# Designing a minibinder for an ECF sigma factor

The target is an RNA polymerase ECF sigma factor from Actinomycetes.

Target sequence: MVTDIETELQSFVEARYLHLRRTAYLLCGDWHRAEDLVQTALAKVVVAARRRTIDSLDAYARTVLTRVYLDHRRRHPWQRERPLAELHEQPVADGDRALSLTVLAALRALPPRQRAAVVLRYWEDRSTEETAEALGVSTGTVKSQCAKAMATLRGSLAGVRPELSLNGGGGK

Starting binder: SDEEILEEKAAELRRLMKELESAEGKKKTSIILKALQIIFEHVVEVEDNPEKFELYQSSFKKTMLAL

Predicted structure:
Amino acid sequence: MVTDIETELQSFVEARYLHLRRTAYLLCGDWHRAEDLVQTALAKVVVAARRRTIDSLDAYARTVLTRVYLDHRRRHPWQRERPLAELHEQPVADGDRALSLTVLAALRALPPRQRAAVVLRYWEDRSTEETAEALGVSTGTVKSQCAKAMATLRGSLAGVRPELSLNGGGGK
Amino acid sequence: SDEEILEEKAAELRRLMKELESAEGKKKTSIILKALQIIFEHVVEVEDNPEKFELYQSSFKKTMLAL
């Protein structure tokens, strides 16, 4: 049961596209820009996969996506973030839009490399070493960046009340 | 003690992740918020415990997917 690389790539994209776009959204904060980042990353993954065996397309694609994001931020620092009102374009199937915006705003408060470190370590399940390679920094830097990011994120959610569903009249 | 607190938070996080599987509406939102508050408060403290760190990583991913 050997499938050609084109079939494997198509199956991978179909299975992982939404996850990759959510990763990009956590990085850039804009659902439409996230689409562009994913398309750029997938084009690079397709080219690489046609030229050599890649052990894990999923892991490779997530690393490539992060590098595409950071490279874009370096080249276009003046086009960083859109107003939060425009972020309402994200499809939200079942979540509270207010909480989603609060969490996204907290992530956007992080410096880009800190944000990427958190996304790689906790969203993409990368090790400290894998994260360091993707970001081009030492493992000590990854640890310090994640600790700083978590302190900032903790502060951003301080005092937010968890009573929304318990007091809302049941059943929802 | 600090170790007792981390055990209690891990147990609470596991319970929240189980409840999240069937939660909808405002209950789902409350579960996600509680889970994120635990994660951001304590994840650095559990980094040297592989079992707890894996729980925290998977819980972060589950809550972000549920958003």

Every structure and binding change described here is a computational prediction, not an experimental observation.

## Round 1

What happens if the binder's second helix changes lysine 26 to glutamate, serine 30 to glutamate and phenylalanine 40 to tyrosine? The combination is predicted to be very damaging, and the starting design remains the baseline.

Originally, Phe40 lies against target Met150, Leu153, Arg154 and Leu157, while binder positions 26 and 30 make no lasting contact. The variant cannot be placed reliably, so no single substitution can be blamed.

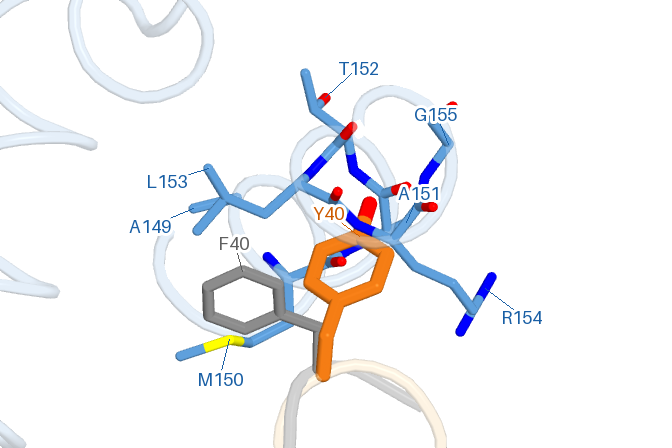
Phenylalanine 40 (gray) to tyrosine (orange), overlaid on the earlier pose near target Met150, Leu153 and Arg154 (blue). The close-ups each come from a single predicted structure, whose polar contacts are dashed; only those that persist from model to model count as bonds in the text.

## Round 2

How about lysine 27 to glycine, leucine 33 to isoleucine and phenylalanine 40 to valine, in the same helix? This scores below the baseline and is dropped.

Position 27 stays out of contact, and Ile33 adds target Pro162, but Val40 no longer reaches target Leu157. Valine may be too small to cover this hydrophobic patch.

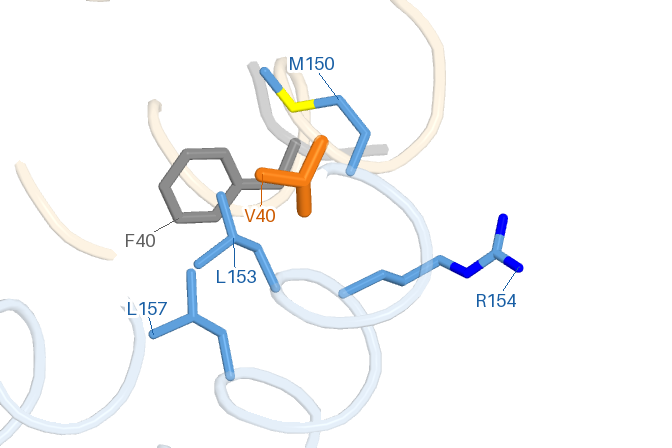
Phenylalanine 40 to valine, with target Met150, Leu153, Arg154 and Leu157.

## Round 3

What does isoleucine 32 to leucine do, again in the second helix? It is predicted to strengthen binding, and it enters the baseline.

Ile32 rests on target Leu99, which Leu32 only grazes. Binder Leu36 now meets that leucine as Thr29 leaves it. Farther away, Glu47 gains a salt bridge to target Arg121, and Gln57 settles against target Asp125. The benefit may therefore come from a subtle reseating of the helices.

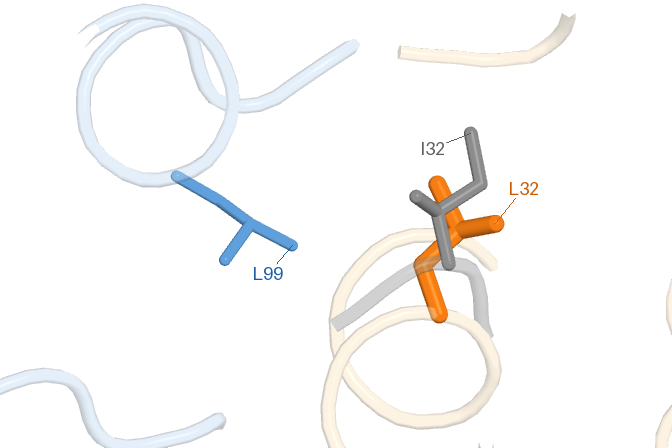
Isoleucine 32 to leucine, beside target Leu99.

## Round 4

And phenylalanine 40 to arginine? The modelled interaction gets much weaker, so phenylalanine stays.

No dependable bound arrangement emerges. A positive charge plausibly suits neither the target's nonpolar Met150, Leu153 and Leu157 nor its positive Arg154.

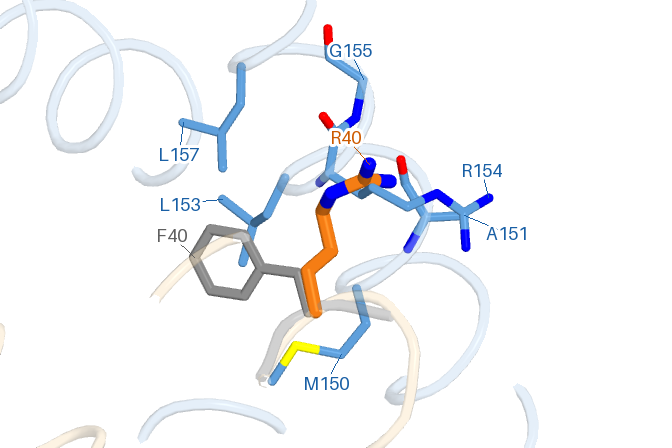
Phenylalanine 40 to arginine, overlaid on the earlier pose near target Met150, Leu153, Arg154 and Leu157.

## Round 5

What follows from phenylalanine 40 to methionine, phenylalanine 60 to methionine and leucine 67 to phenylalanine? The set is predicted to be strongly deleterious and is discarded.

In the baseline, third-helix Phe60 meets target Tyr122, and terminal Leu67 meets target Leu99, Ser100 and Val103. The variant's placement is uncertain although every replacement is hydrophobic, suggesting that shape matters too.

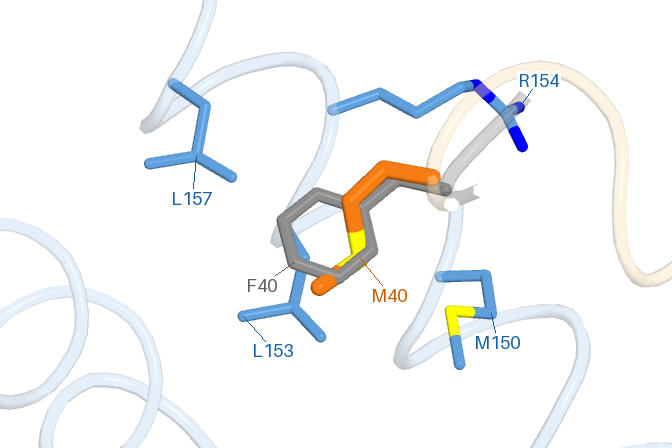
Phenylalanine 40 to methionine, with target Met150, Leu153, Arg154 and Leu157.

## Round 6

Where do serine 30 to glutamate, glutamine 57 to arginine and leucine 65 to aspartate lead? They are predicted to be advantageous together, and all join the baseline.

On the third helix, Gln57 hydrogen-bonds to the target's Asp125 and Arg121 backbone. Arg57 instead forms a salt bridge with Asp125 and a hydrogen bond to the target's Tyr122 backbone, while binder Lys61 gives up its own bridge to Asp125. Glu30 has no steady partner, Asp65 still touches target Trp123, and the backbone of binder Met64 gains a hydrogen bond to target Arg22. Arginine's reach and charge are a plausible cause, though its effect is not isolated.

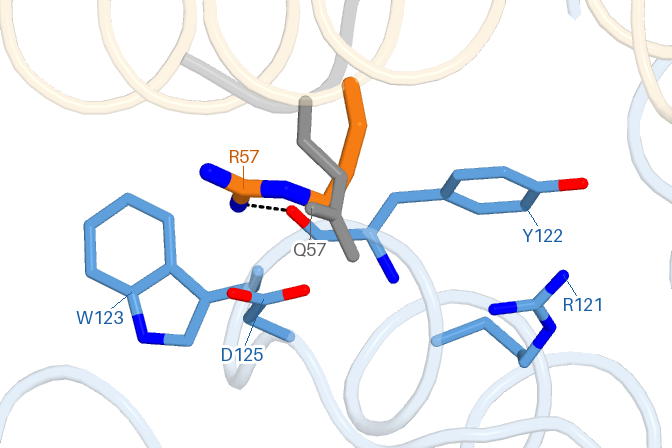
Glutamine 57 to arginine, with target Arg121, Tyr122, Trp123 and Asp125.

## Round 7

How does lysine 28 to arginine fare in the second helix? It is predicted to be neutral, and the baseline keeps lysine.

Lys28 has no regular partner, whereas Arg28 forms a salt bridge with target Asp96. The pairing may only repay the cost of displacing water and ordering a flexible side chain.

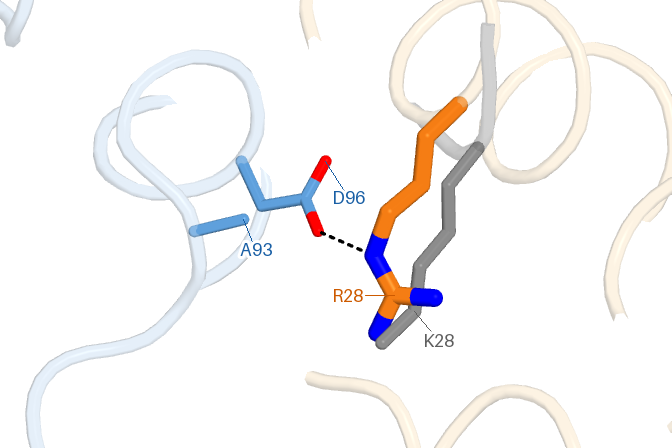
Lysine 28 to arginine, near target Ala93 and Asp96.

## Round 8

What of leucine 36 to phenylalanine, phenylalanine 40 to leucine and leucine 67 to alanine? They are predicted to weaken binding and are not kept.

The binder sits differently. Leu36 only skims the target, but Phe36 engages target Leu26, Leu107, Val119, Tyr122 and Trp123. Meanwhile Leu40 retains just target Leu153, and Ala67 loses contact. The new packing apparently cannot replace the old.

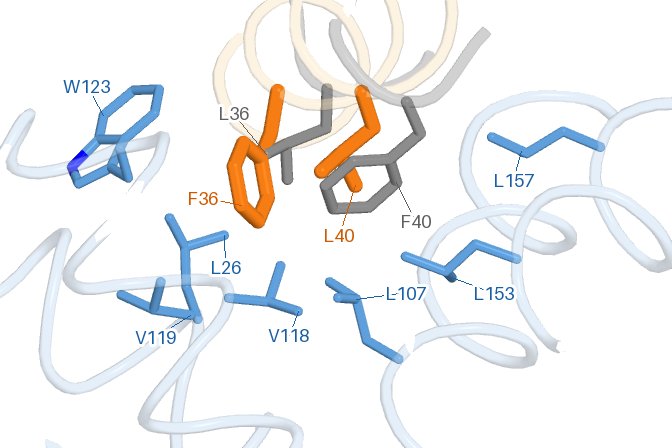
Phenylalanine 40 to leucine and leucine 36 to phenylalanine, with the old binder overlaid on the new pose near target Leu26, Trp123 and Leu153.

## Round 9

What would you expect from leucine 33 to isoleucine, phenylalanine 53 to methionine and threonine 63 to valine? The modelled interaction gets weaker, and the baseline stands.

Ile33 keeps target Leu99 but loses Leu157, Val160 and Pro162. On the third helix, Met53 keeps target Tyr122 but loses Arg121, and position 63 remains out of contact. Thinner packing at either site could explain the decline.

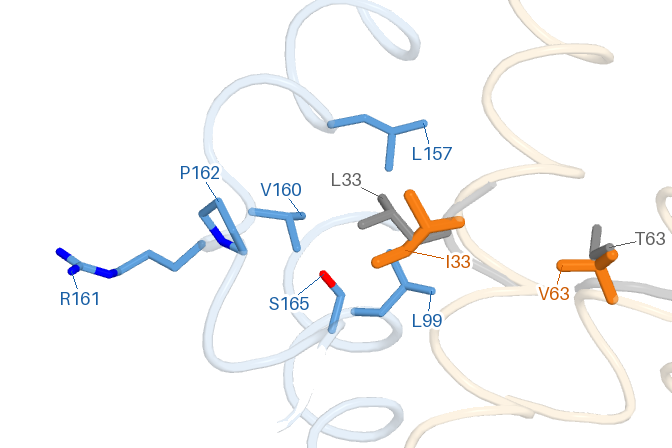
Leucine 33 to isoleucine and threonine 63 to valine, with target Leu99, Leu157, Val160 and Pro162.

## Round 10

How do phenylalanine 40 to tyrosine, valine 43 to isoleucine and aspartate 65 to leucine perform? The trio is predicted to be tolerated, about level with the baseline, and is not adopted.

Tyr40 holds target Leu153, Arg154 and Leu157 but loses Met150. Ile43, like valine, touches target Tyr122 and Met150, and Leu65 stays on target Trp123. Largely preserved packing fits the unchanged outcome.

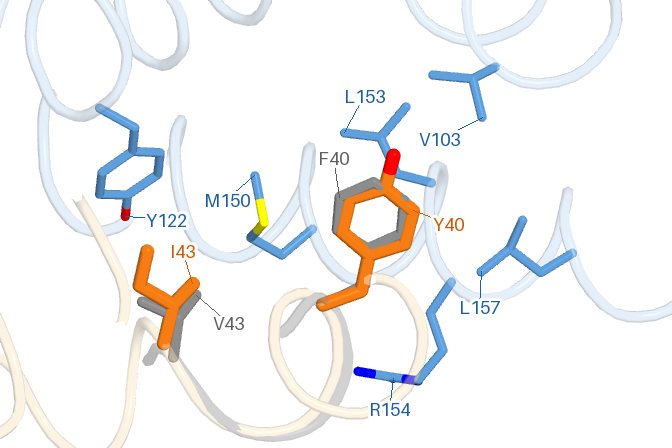
Phenylalanine 40 to tyrosine and valine 43 to isoleucine, with target Tyr122, Met150, Leu153 and Leu157.

## Round 11

What comes of lysine 28 to isoleucine, glutamate 30 to arginine and phenylalanine 60 to histidine? The variant scores far below the baseline and is set aside.

It has no convincing docked position. Of the replaced residues, only Phe60 steadily touches the target, at Val118, Tyr122 and Trp123. A smaller, more polar ring on that hydrophobic surface is the leading suspect.

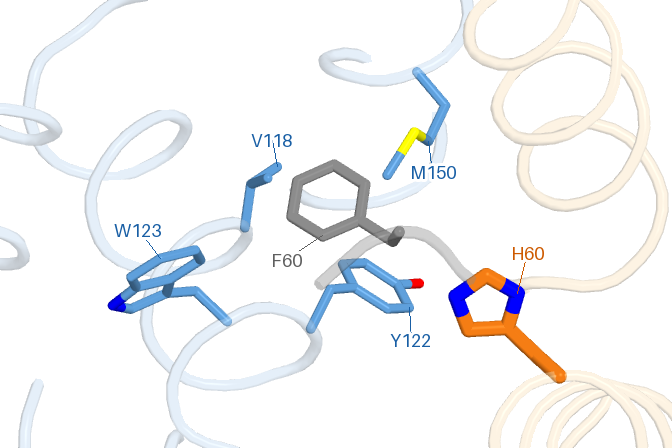
Phenylalanine 60 to histidine, overlaid on the earlier pose near target Val118, Tyr122 and Trp123.

## Round 12

What about phenylalanine 40 to tryptophan, glutamate 41 to valine and phenylalanine 60 to asparagine? Predicted binding weakens sharply, so none is retained.

The complex rearranges. Trp40 takes over target Val118, Tyr122 and Trp123, formerly covered by Phe60, while Asn60 merely brushes the target. Position 41 moves from target Arg154 to Leu99 and Leu157. Enlarging one aromatic anchor while removing the other may undo the original fit.

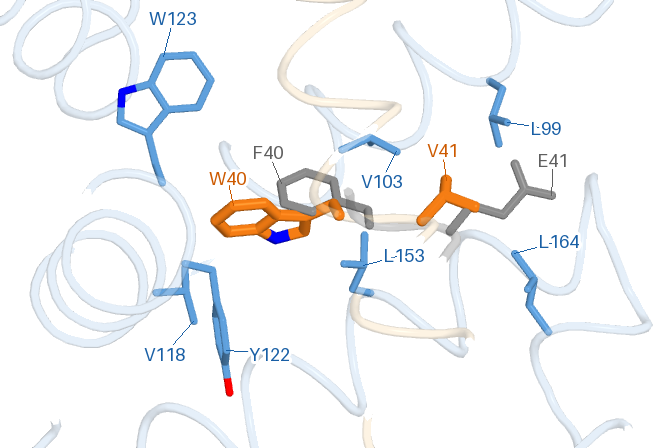
Phenylalanine 40 to tryptophan and glutamate 41 to valine, with the old binder overlaid on the new pose near target Leu99, Tyr122 and Trp123.

## Round 13

What is the effect of glycine 25 to glutamate, in a binder loop? It is predicted to be highly damaging, and glycine stays.

Gly25 has no stable target contact and the variant cannot be reliably positioned, so contacts offer no explanation. Perhaps the turn into the second helix needs glycine's backbone freedom.

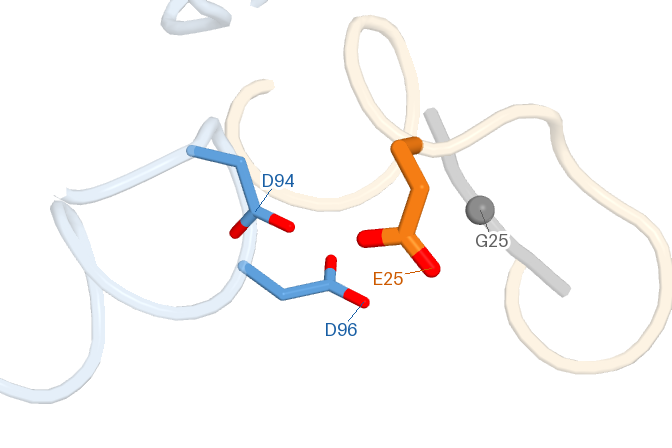
Glycine 25 to glutamate, overlaid on the earlier pose near target Asp94 and Asp96.

## Round 14

How does the binder respond to glutamate 47 to aspartate, methionine 64 to tryptophan and aspartate 65 to tyrosine? The modelled interaction gets far weaker, leaving the baseline unchanged.

Glu47 normally pairs with target Arg121, Met64 lies against target Val103 and Trp123, and Asp65 also touches Trp123. A shorter acid might miss its partner, or the added rings might crowd Trp123, but the variant's structure is too uncertain to tell.

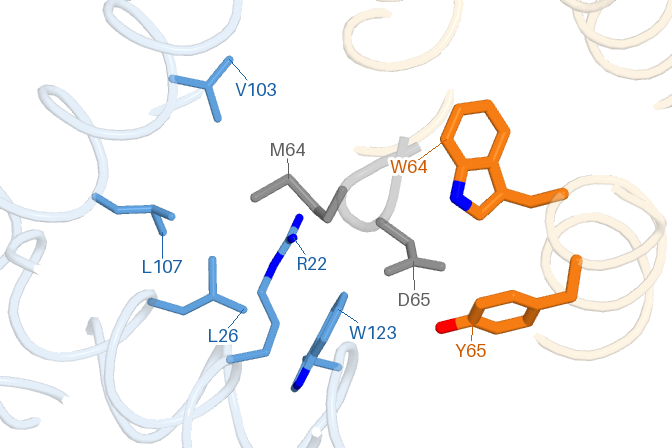
Methionine 64 to tryptophan and aspartate 65 to tyrosine, overlaid on the earlier pose near target Arg22, Val103 and Trp123.

## Round 15

What does arginine 57 to histidine do? It scores far below the baseline, which keeps arginine.

His57 still touches target Tyr122 and hydrogen-bonds to target Asp125, but the salt bridge and the bond to the Tyr122 backbone disappear. Histidine is shorter and mostly uncharged, so this lone substitution supports a role for arginine's length and charge.

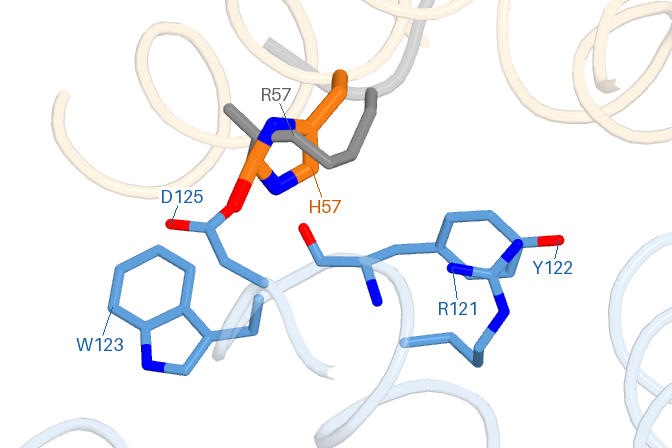
Arginine 57 to histidine, with target Tyr122 and Asp125.

## Round 16

Where do phenylalanine 40 to isoleucine, lysine 61 to arginine and leucine 67 to tyrosine take us? They are predicted to be severely deleterious and are dropped.

In an altered binding mode, Ile40 touches only target Val103 and Leu153. Position 61 trades target Trp123 for Asp125, approaching the target's like-charged Arg126. Tyr67 abandons leucine's hydrophobic site, its backbone bonding to target Arg16. Lost packing and repulsion may both contribute.

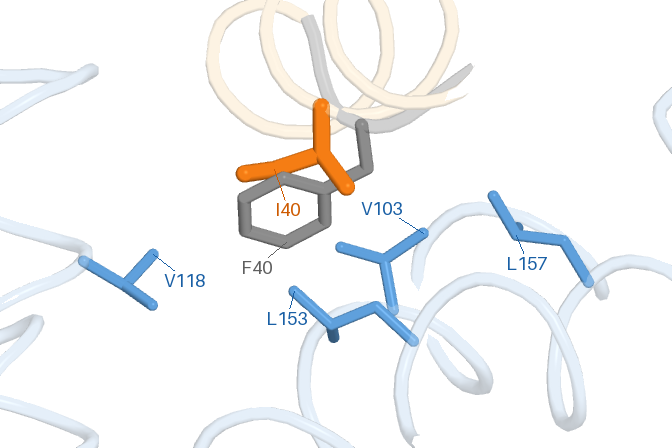
Phenylalanine 40 to isoleucine, with the old binder overlaid on the new pose near target Val103 and Leu153.

## Round 17

And valine 44 to isoleucine, phenylalanine 60 to alanine and leucine 67 to isoleucine? These are predicted to weaken binding greatly, so the baseline holds.

No trustworthy complex results. Alanine removes the ring covering target Val118, Tyr122 and Trp123, probably the main loss. Altered fits of position 44 against target Ala147 and Met150, or position 67 against target Leu99 and Val103, could also matter.

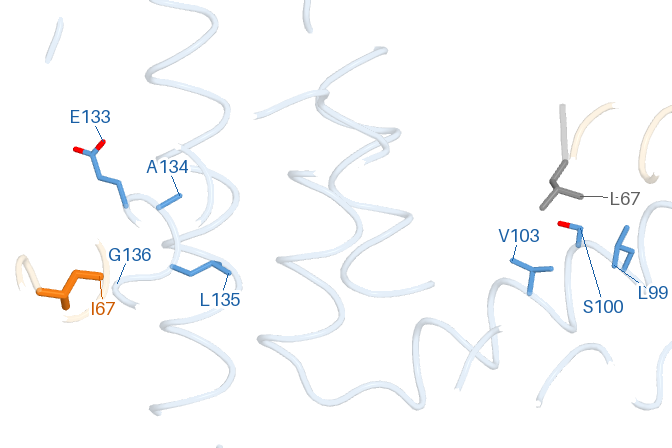
Leucine 67 to isoleucine, overlaid on the earlier pose near target Leu99, Ser100 and Val103.

## Round 18

How does threonine 29 to aspartate fare, early in the second helix? It is predicted to be very damaging and is not carried forward.

Thr29 nestles against target Gly95, Asp96 and Leu99, hydrogen-bonding to the Asp96 backbone. The variant has no well-defined placement, but repulsion between the new acid and Asp96 is a reasonable inference.

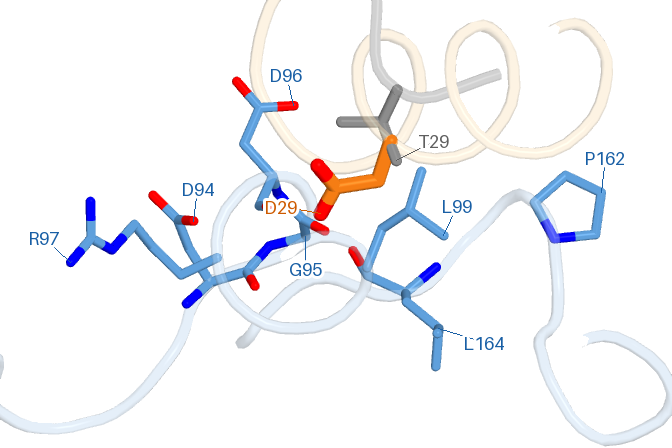
Threonine 29 to aspartate, overlaid on the earlier pose near target Gly95, Asp96 and Leu99.

## Round 19

What does phenylalanine 40 to tyrosine do alone? The modelled interaction gets much weaker, and phenylalanine remains.

The binder shifts, taking Tyr40 from the target's Met150 patch to its Arg22, Leu26, Val103 and Leu104, with hydrogen bonds to Arg22. Val44 loses target Met150, and Phe60 loses target Trp123. The hydroxyl may be awkward to bury, yet round 10 tolerates it alongside Ile43 and Leu65, so its cost appears to depend on context.

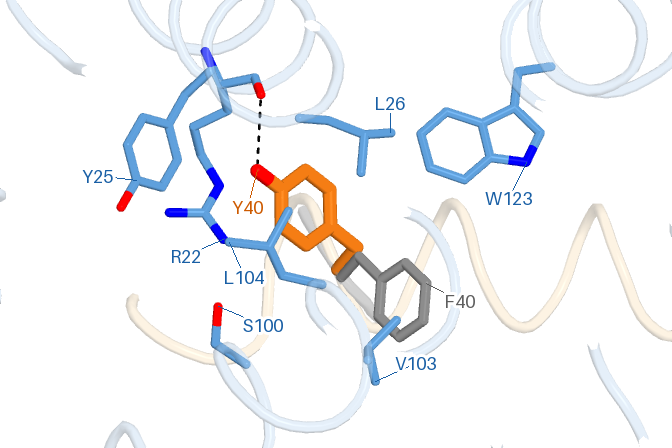
Phenylalanine 40 to tyrosine, with the old binder overlaid on the new pose near target Arg22, Leu26, Val103 and Leu104.

## What does this target want from a binder?

The best design comes from round 6, carries Glu30, Leu32, Arg57 and Asp65, and is predicted to bind far better than the start.

Final binder: SDEEILEEKAAELRRLMKELESAEGKKKTEILLKALQIIFEHVVEVEDNPEKFELYRSSFKKTMDAL

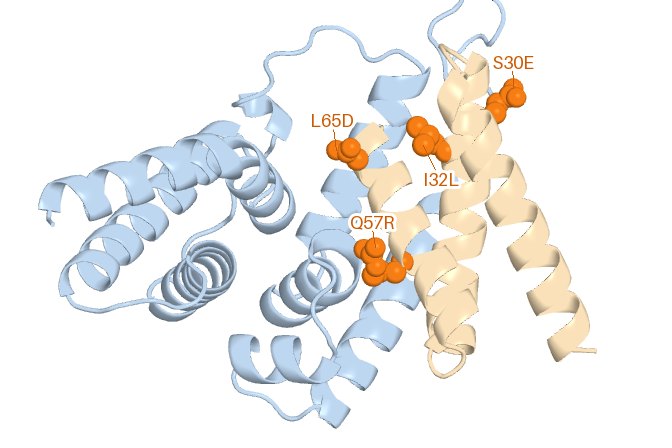
The final complex, with the target pale blue, the binder pale orange and side chains that differ from the start as orange spheres.

The predictions favor two aromatic anchors: Phe40 against target Met150, Leu153, Arg154 and Leu157, and Phe60 against target Val118, Tyr122 and Trp123. Binder Leu33, Val43, Val44, Phe53, Met64 and Leu67 extend the hydrophobic surface, although these, like Phe60, are only changed in combinations. Leucine is preferred to isoleucine at binder position 32.

Among the binder's polar contacts, the predictions favor a long, positive Arg57 beside target Asp125 and a small, uncharged Thr29 beside target Asp96, with Glu47 reaching target Arg121. They disfavor an acid at binder position 25 or 29, a positive charge at 40, tyrosine there on its own, and combinations that shrink either aromatic anchor.